# Sequence changes in a nanobody designed against a phosphatidylinositol kinase

The target is a phosphatidylinositol kinase from the FCB group.

Target sequence: MRQAEIYRNGTLAGVITQYPEKRYEFRYTDEWFQNNALPAISLTLPKTQQVYQSDHLFPFFFNMLSEGVNRQLQARQLRIDEKDYFGLLIATAGADTIGAVTVKPLV

Starting nanobody, numbered sequentially along the chain: QVQLQESGGGLVQPGSSLRLSCAASGFTLEKHLMAWVRQAPGKGPEWVSSIFIKFDIKWYATSVKGRFSISRDNPSKTLYLQMNSLRPEDSAVYYCAREDGDDGDDLGEYRGQGTQVTVSS

Predicted starting complex, target first:
Amino acid sequence: MRQAEIYRNGTLAGVITQYPEKRYEFRYTDEWFQNNALPAISLTLPKTQQVYQSDHLFPFFFNMLSEGVNRQLQARQLRIDEKDYFGLLIATAGADTIGAVTVKPLV
Amino acid sequence: QVQLQESGGGLVQPGSSLRLSCAASGFTLEKHLMAWVRQAPGKGPEWVSSIFIKFDIKWYATSVKGRFSISRDNPSKTLYLQMNSLRPEDSAVYYCAREDGDDGDDLGEYRGQGTQVTVSS
């Protein structure tokens, strides 16, 4: 089981969890979910629901990964399987590279 | 200018099929995560399907898996949603949208005006 905190503009918005069975969960924090002034982190994860479950890495987080050859180079340099998308996410998405959302691994 | 224009909606009977189109302009469709989102009267937005065109990876909400299919035609910059076995609960305004990574808070400036789908006997 691997987890990461998801921050928007420096404020904790939610937690993504990868379970051993290739299942994913994203949960908005109570504070982020209940505050109608705060936006969803993605149009694919609307705040009409606090908890999302998927058999695949959610589209928003997949979109944060480097594309094509760059992802392959990163995977090789980090010694991570290039198809371990969650592993790549937590290893590379601590930088502010796509808008306001950053990812902080929970070891 | 980023512009998205949905079309192909209509009034149909349960069990029918429809194909929605989303014409894109002002950006490279291949480089972006694209999505279909729908909103029924009195309800919040519901995500339907996404495609990351460069990797040909597709996602579907549980409520539409096996009935809907997302696709694209890169030369014409057009995104499609094929909807089969339509049910009354599929009735909604359907929007295509570009997931910008920065701002996923609503159907903001990177979505079209929507196309109405009504499934009624």
């Amino acid at each position: 089981m691997r987890q990461a905190e998801i921050y928007r503009n420096g404020t904790l918005a939610g937690v993504i969890t990868q379970y051993p069975e290739k299942r994913y969960e994203f949960r908005y924090t109570d504070e982020w979910f209940q505050n109608n002034a705060l936006p969803a982190i993605s149009l694919t994860l609307p705040k009409t629901q606090q908890v999302y479950q998927s058999d695949h890495l959610f589209p928003f987080f997949f979109n944060m990964l480097s594309e094509g050859v760059n992802r392959q180079l990163q995977a090789r340099q980090l010694r991570i399987d290039e198809k371990d998308y969650f592993g790549l996410l937590i290893a590379t998405a601590g930088a502010d590279t796509i808008g306001a959302v950053t990812v902080k691994p929970l070891v | 200018q980023v512009q998205l224009q949905e079309s192909g909606g209509g009034l149909v009977q349960p069990g029918s099929s429809l194909r929605l189109s989303c014409a894109a302009s002002g950006f490279t469709l291949e480089k972006h995560l694209m999505a279909w989102v729908r909103q029924a009267p009195g309800k919040g937005p519901e995500w339907v399907s996404s495609i990351f065109i460069k990797f040909d990876i597709k996602w579907y909400a549980t409520s539409v898996k096996g009935r809907f299919s997302i696709s694209r035609d890169n030369p014409s910059k057009t995104l499609y949603l094929q909807m089969n076995s339509l049910r009354p609960e599929d009735s909604a305004v359907y929007y295509c949208a570009r997931e910008d990574g920065d701002d996923g808070d609503d159907l903001g400036e990177y979505r079209g005006q929507g196309t109405q789908v009504t499934v009624s006997s």

All structures and binding effects described here are predicted by computation, and none has been measured in a laboratory.

## 1. F52R

The first change replaces Phe52 in the binder's CDR2, which rests against target Phe62. The variant is predicted to strengthen binding and becomes the baseline. Arg52 forms a hydrogen bond with target Asn63 and a salt bridge with target Glu67. Reaching this polar patch probably accounts for the gain.

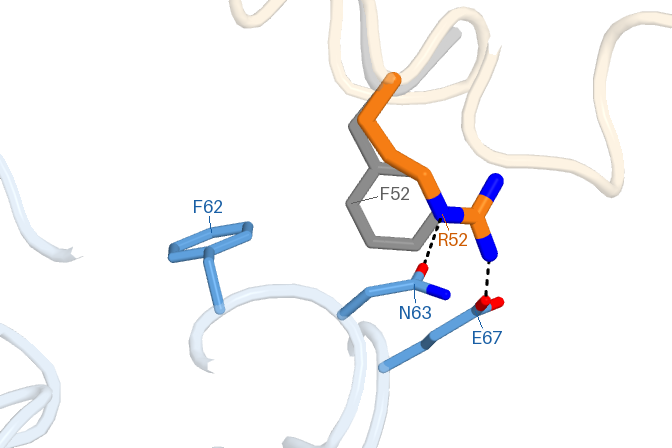
F52R beside target Phe62, Asn63 and Glu67, with the old side chain in gray, the new one in orange and target residues in blue. Each close-up shows one of several predicted models, with close polar atoms joined by dashes; some don't hold up in repeat predictions, and the text doesn't count them.

## 2. S50R

Ser50, also in CDR2, lies against target Pro59. With arginine here, the design ranks far worse, and the change is dropped. No reliable binding pose emerges, so new contacts cannot be assigned. A long, charged side chain may simply not fit the space that serine occupies.

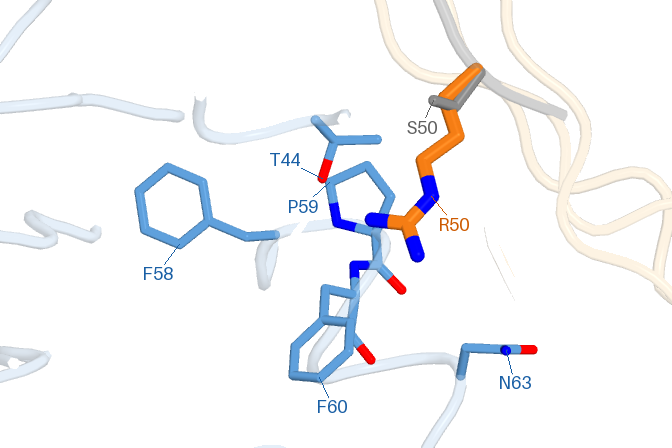
S50R laid onto the earlier design's pose, near target Thr44, Phe58, Pro59, Phe60 and Asn63.

## 3. R52L

Leucine replaces binder Arg52, the polar partner of target Asn63 and Glu67. The change is predicted to be harmless but brings no gain, so arginine stays. Leu52 packs against target Asn63, while binder Lys54 and Phe55 gain contacts with target Glu67 and Phe62, respectively. The salt bridge thus appears replaceable. Contact with Asn63, which arginine and leucine share, may matter more than charge in this pose.

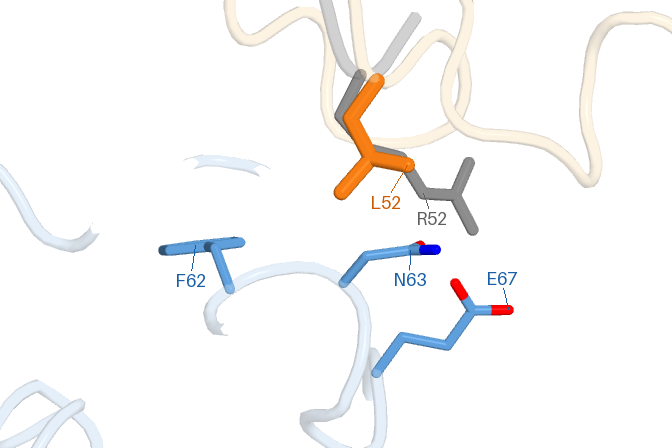
R52L with target Phe62, Asn63 and Glu67.

## 4. D102Y

Asp102 in CDR3 only grazes target Phe60, Ile98 and Gly99. Tyrosine is expected to leave affinity about the same and is not adopted. It hydrogen-bonds to the backbone of target Ala40 and lies against target Ser42 and Leu43, showing that added contacts need not improve a design.

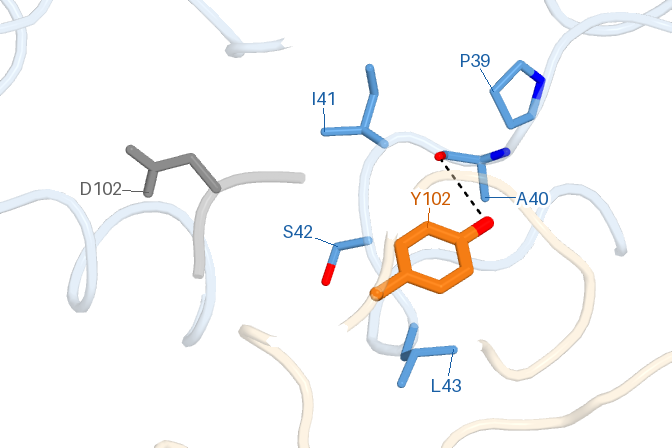
D102Y near target Pro39 through Leu43, with the old binder laid onto the new pose.

## 5. A35Y

Ala35 in CDR1 makes only light contact with target Leu43 and Thr44. Enlarging it to tyrosine is predicted to destabilize the complex, and alanine is retained. Tyr35 packs against both residues, but binder Glu99 loses its packing with target Ser42 and its hydrogen bond to the target Leu43 backbone. The ring plausibly crowds this neighbor.

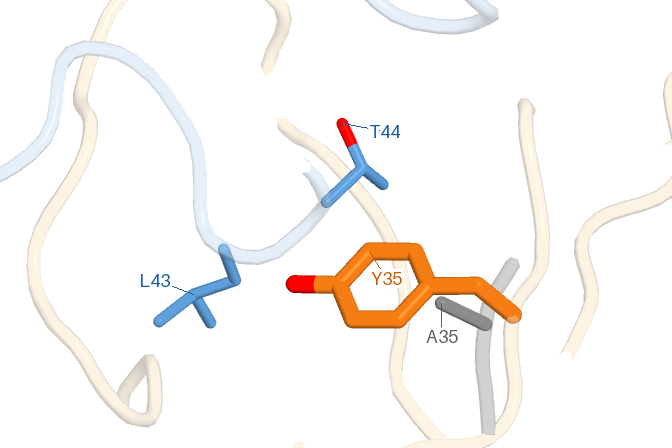
A35Y beside target Leu43 and Thr44.

## 6. L33M

Leu33 in CDR1 sits against target Pro59 and Asn63. Methionine is expected to reduce affinity sharply and is rejected. Met33 keeps the same partners, and binder Phe55 gains contact with target Phe62. However, binder Arg52 loses its hydrogen bond to Asn63, and binder Glu99 loses the same contacts as with A35Y. Leucine's branched shape may support these neighbors, although the contacts do not fully explain so large a penalty.

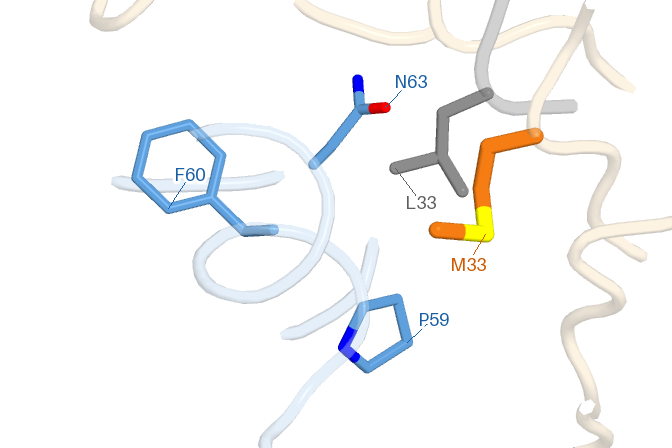
L33M with target Pro59, Phe60 and Asn63.

## 7. L107G

This change removes the side chain of CDR3 Leu107, which touches target Ser42 and Leu43. The variant ranks about level with the baseline and is not carried forward. Gly107 has no persistent contact with the target, but binder Glu109 now meets target Leu43, which may compensate.

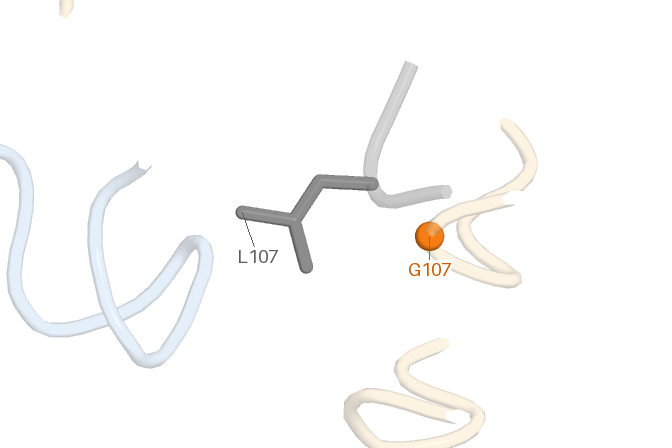
L107G with the old binder laid onto the new pose and no target residue near enough to draw.

## 8. R52H, W59N and G104I

Binder Arg52 bonds with target Asn63 and Glu67, and Gly104 in CDR3 brushes target Ala40. Trp59 in CDR2 covers target Pro59 and Phe62 and hydrogen-bonds to the backbone of target Leu57. Changing all three is predicted to be very harmful, and the baseline stands. The variant has no dependable pose. Loss of the broad tryptophan ring is a plausible cause, but the three effects cannot be separated.

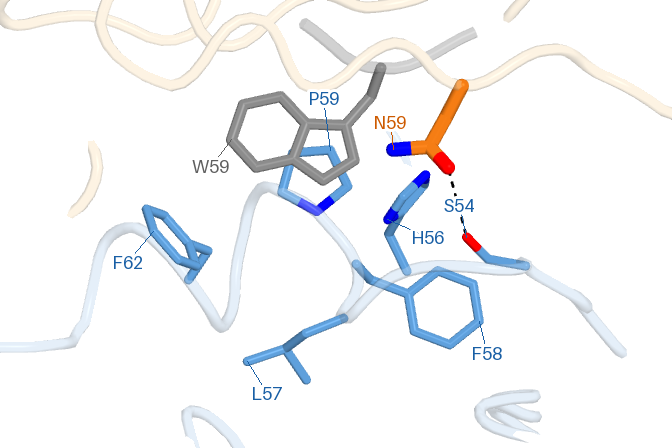
W59N with target Ser54, His56, Leu57, Phe58, Pro59 and Phe62.

## 9. G101K

Gly101 in CDR3 has only marginal contact with target Phe60. Lysine here is expected to enhance affinity, and it joins Arg52 in the baseline. Lys101 hydrogen-bonds to the backbone of target Asn63. Next to it, binder Asp102 now packs against target Phe60 and Ala100 and bonds to the Ala100 backbone. Replacing a flexible glycine may help settle the loop onto the target.

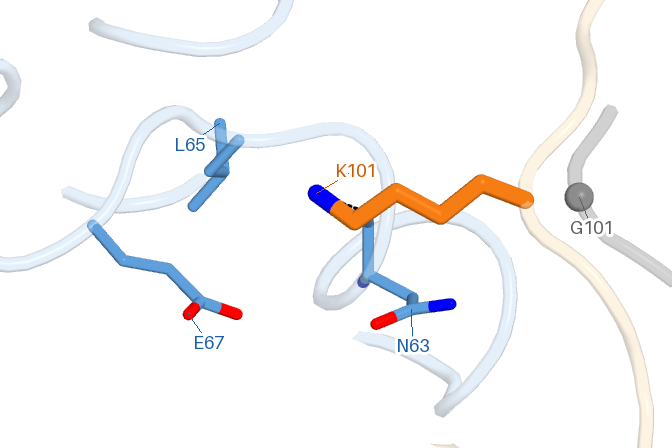
G101K near target Asn63, Leu65 and Glu67.

## 10. L33Y

Tyrosine replaces binder Leu33, which contacts target Pro59 and Asn63. The variant ranks worse, so leucine remains. Tyr33 packs against target Phe62 and Asn63 and hydrogen-bonds to target Glu67, but it leaves Pro59. Binder Arg52 and Glu99 lose the same interactions as with methionine, suggesting again that leucine fits its surroundings better than a longer side chain does.

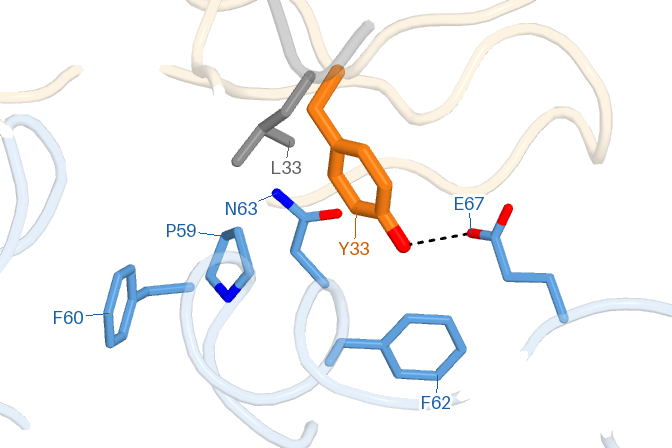
L33Y among target Pro59, Phe60, Phe62, Asn63 and Glu67.

## 11. R52L, E99D and G104A

Binder Arg52 pairs with target Asn63 and Glu67. In CDR3, Glu99 packs against and hydrogen-bonds with target Ser42 and Leu43, while Gly104 skims target Ile98, Gly99 and Ala100. Together the changes are predicted to weaken binding, and none is kept.

The pose shifts: Leu52 meets target Phe62, Ala104 meets target Phe60, and Asp99 bonds to target Asn63 through both backbone and side chain. Framework Pro45 and Trp47 reach target Leu43, and binder Ile57 reaches target His56. However, Pro45 releases target Thr48, and binder Ser50 leaves target Pro59. These losses may outweigh the gains, though no single change can be blamed.

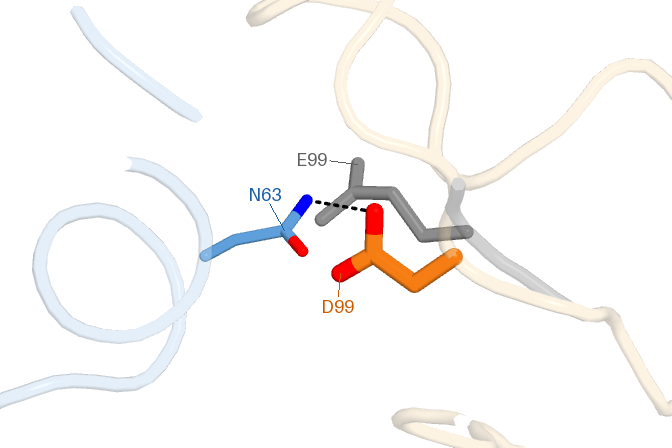
E99D beside target Asn63, with the old binder laid onto the new pose.

## 12. D103N, G104T and E109F

All three changes fall in CDR3, where Asp103 and Gly104 lightly touch the target loop around Gly99, and Glu109 rests on target Leu43. The combination is predicted to be neutral and is not adopted. Asn103 forms a backbone-to-backbone hydrogen bond with target Ala100, Thr104 remains peripheral, and Phe109 keeps the Leu43 contact. These side chains seem to contribute little.

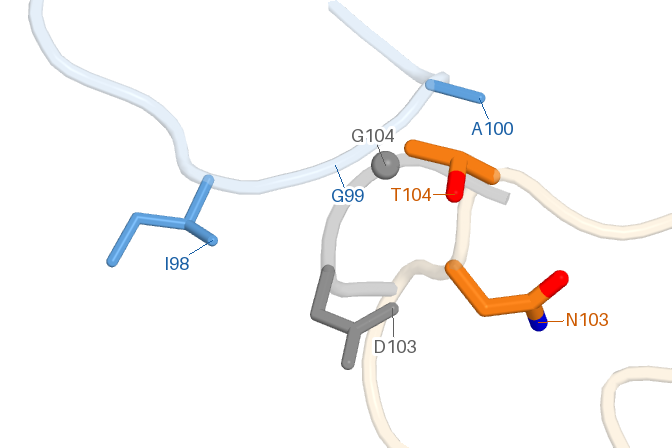
D103N and G104T near target Ile98, Gly99 and Ala100.

## 13. R52S, G104E and E109F

This variant replaces binder Arg52, bonded to target Asn63 and Glu67, along with binder Gly104, near target Ala100, and binder Glu109, on target Leu43. It is expected to reduce affinity and is discarded. Ser52 scarcely reaches target Phe62, Glu104 only brushes Ala100, and Phe109 stays on Leu43. Binder Asp102 loses contacts with target Gly99 and Ala100, and binder Pro45 loses packing with target Thr48. Since the previous variant tolerates E109F, the short Ser52 or the added charge at 104 is the likelier cause.

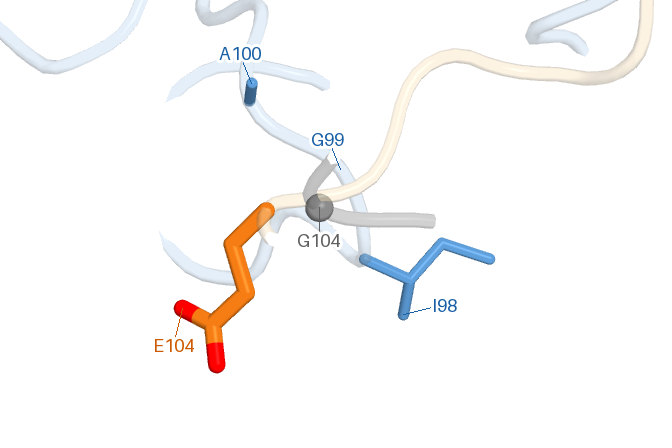
G104E with target Ile98, Gly99 and Ala100.

## 14. I57V

Ile57 in CDR2 leans on target Phe62. Shortening it to valine is predicted to be harmless, though without benefit, and the baseline is unchanged. Val57 still reaches Phe62, and binder Lys101 gains packing with target Asn63. Isoleucine's extra carbon appears dispensable.

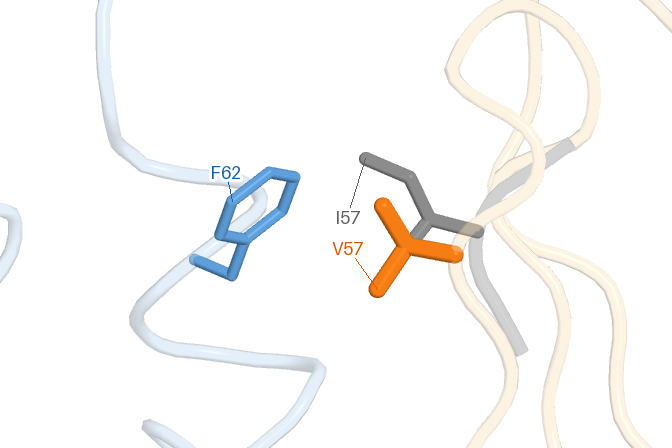
I57V beside target Phe62.

## 15. W59A

Alanine replaces binder Trp59, which spans target Pro59 and Phe62 and bonds to the target Leu57 backbone. The change is predicted to destabilize the complex severely and is rejected. As with the earlier variant containing W59N, no pose can be placed reliably. This single change isolates Trp59 as a likely anchor, its indole supplying both a broad nonpolar face and a hydrogen-bond donor.

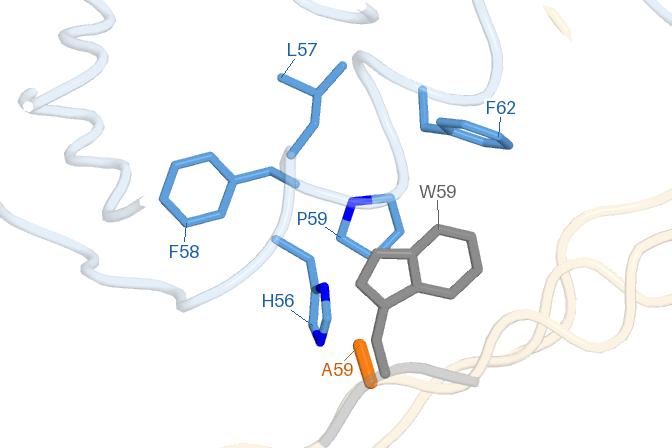
W59A with target His56, Leu57, Phe58, Pro59 and Phe62.

## 16. I57E

A negative charge is introduced at binder Ile57, next to target Phe62. The design ranks about the same, and isoleucine stays. Glu57 maintains the contact, while binder Asp102 loses its packing with target Phe60. Glutamate may offer its methylene groups to the ring while leaving its charge in solvent.

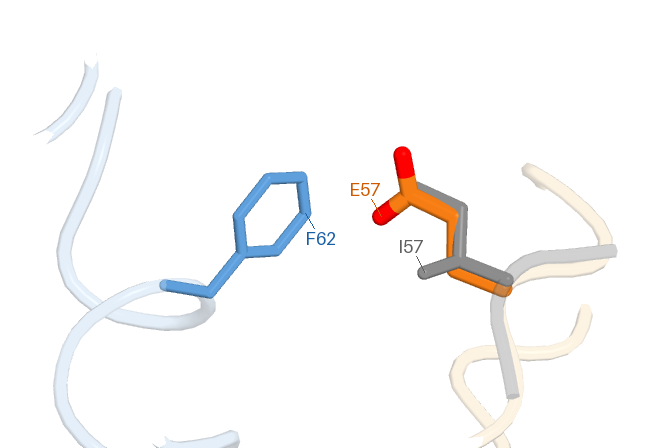
I57E next to target Phe62.

## 17. I57L

Binder Ile57, in contact with target Phe62, is exchanged for its isomer leucine. Predicted affinity is essentially unchanged, so the baseline holds. Leu57 touches the same target ring. With valine, glutamate and leucine all tolerated, this position appears to demand little in shape or charge.

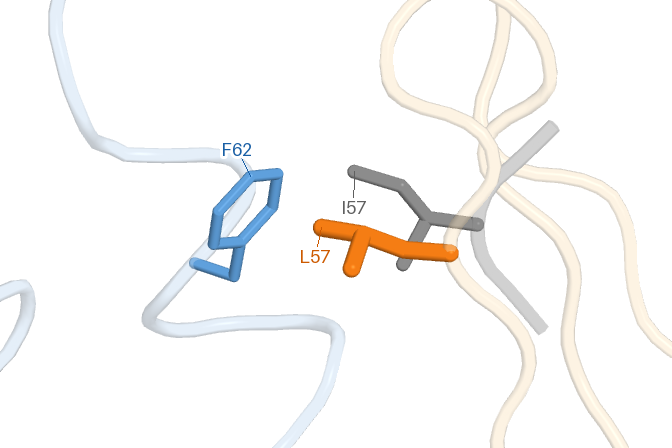
I57L with target Phe62.

## 18. F55Y, E99F and K101L

In CDR2, Phe55 lies against target Glu67. In CDR3, Glu99 engages target Ser42 and Leu43, and Lys101 bonds to the target Asn63 backbone. The three changes together are predicted to strengthen binding greatly, and all enter the baseline.

The pose shifts. Tyr55 packs against target Phe62, Arg71 and Tyr85 and hydrogen-bonds to target Glu67 and Arg71. Phe99 bonds to target Asn63 through its own backbone, and Leu101 rests on target Asn63 and Met64. Framework Val37 and Trp47 gain contact with target Leu43, and Trp47 also reaches target Pro59. Binder Pro45 gives up target Thr48, and binder Arg52 loses its hydrogen bond to Asn63. The tyrosine hydroxyl and wider nonpolar packing may both contribute, but the gain cannot be assigned to any one change.

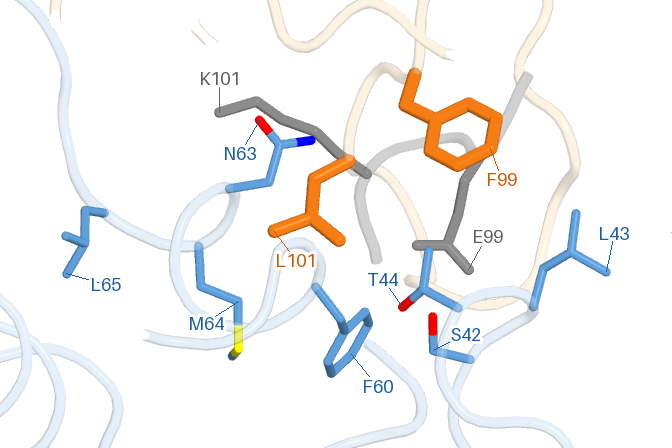
E99F and K101L near target Ser42, Leu43, Thr44, Phe60, Asn63, Met64 and Leu65.

## Final design and what the target favors

The best design carries F52R, F55Y, E99F and G101L relative to the starting nanobody, and it ranks far better than that starting point.

Final sequence: QVQLQESGGGLVQPGSSLRLSCAASGFTLEKHLMAWVRQAPGKGPEWVSSIRIKYDIKWYATSVKGRFSISRDNPSKTLYLQMNSLRPEDSAVYYCARFDLDDGDDLGEYRGQGTQVTVSS

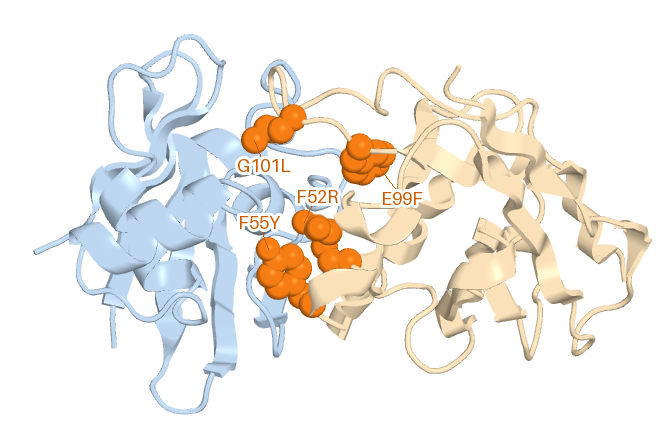
The whole final complex, with the target in pale blue, the binder in pale orange and side chains that differ from the start as orange spheres.

The predictions favor a binder that covers target Pro59 and Phe62 with closely fitting side chains. Binder Trp59 is the clearest requirement, with branched Leu33 and small Ser50 alongside it. Framework Val37, Pro45 and Trp47 add nonpolar cover for target Leu43.

Around target Asn63, Glu67 and Arg71, the predictions favor side chains that reach the surface and pack or bond there. At binder position 52, arginine and leucine perform similarly as single changes. Binder Tyr55, Phe99 and Leu101 are favored as a set, combining a hydrogen-bonding ring with a more hydrophobic CDR3. Binder position 57 and the tested CDR3 positions from 102 onward show tolerance in several variants but no gain, at least before the final shift in pose.

The predictions argue against removing binder Trp59, placing arginine at 50 or tyrosine at 35, and exchanging Leu33 for methionine or tyrosine. A larger residue can add contacts of its own and still weaken predicted binding, so each change is best judged by its effect on the whole interface.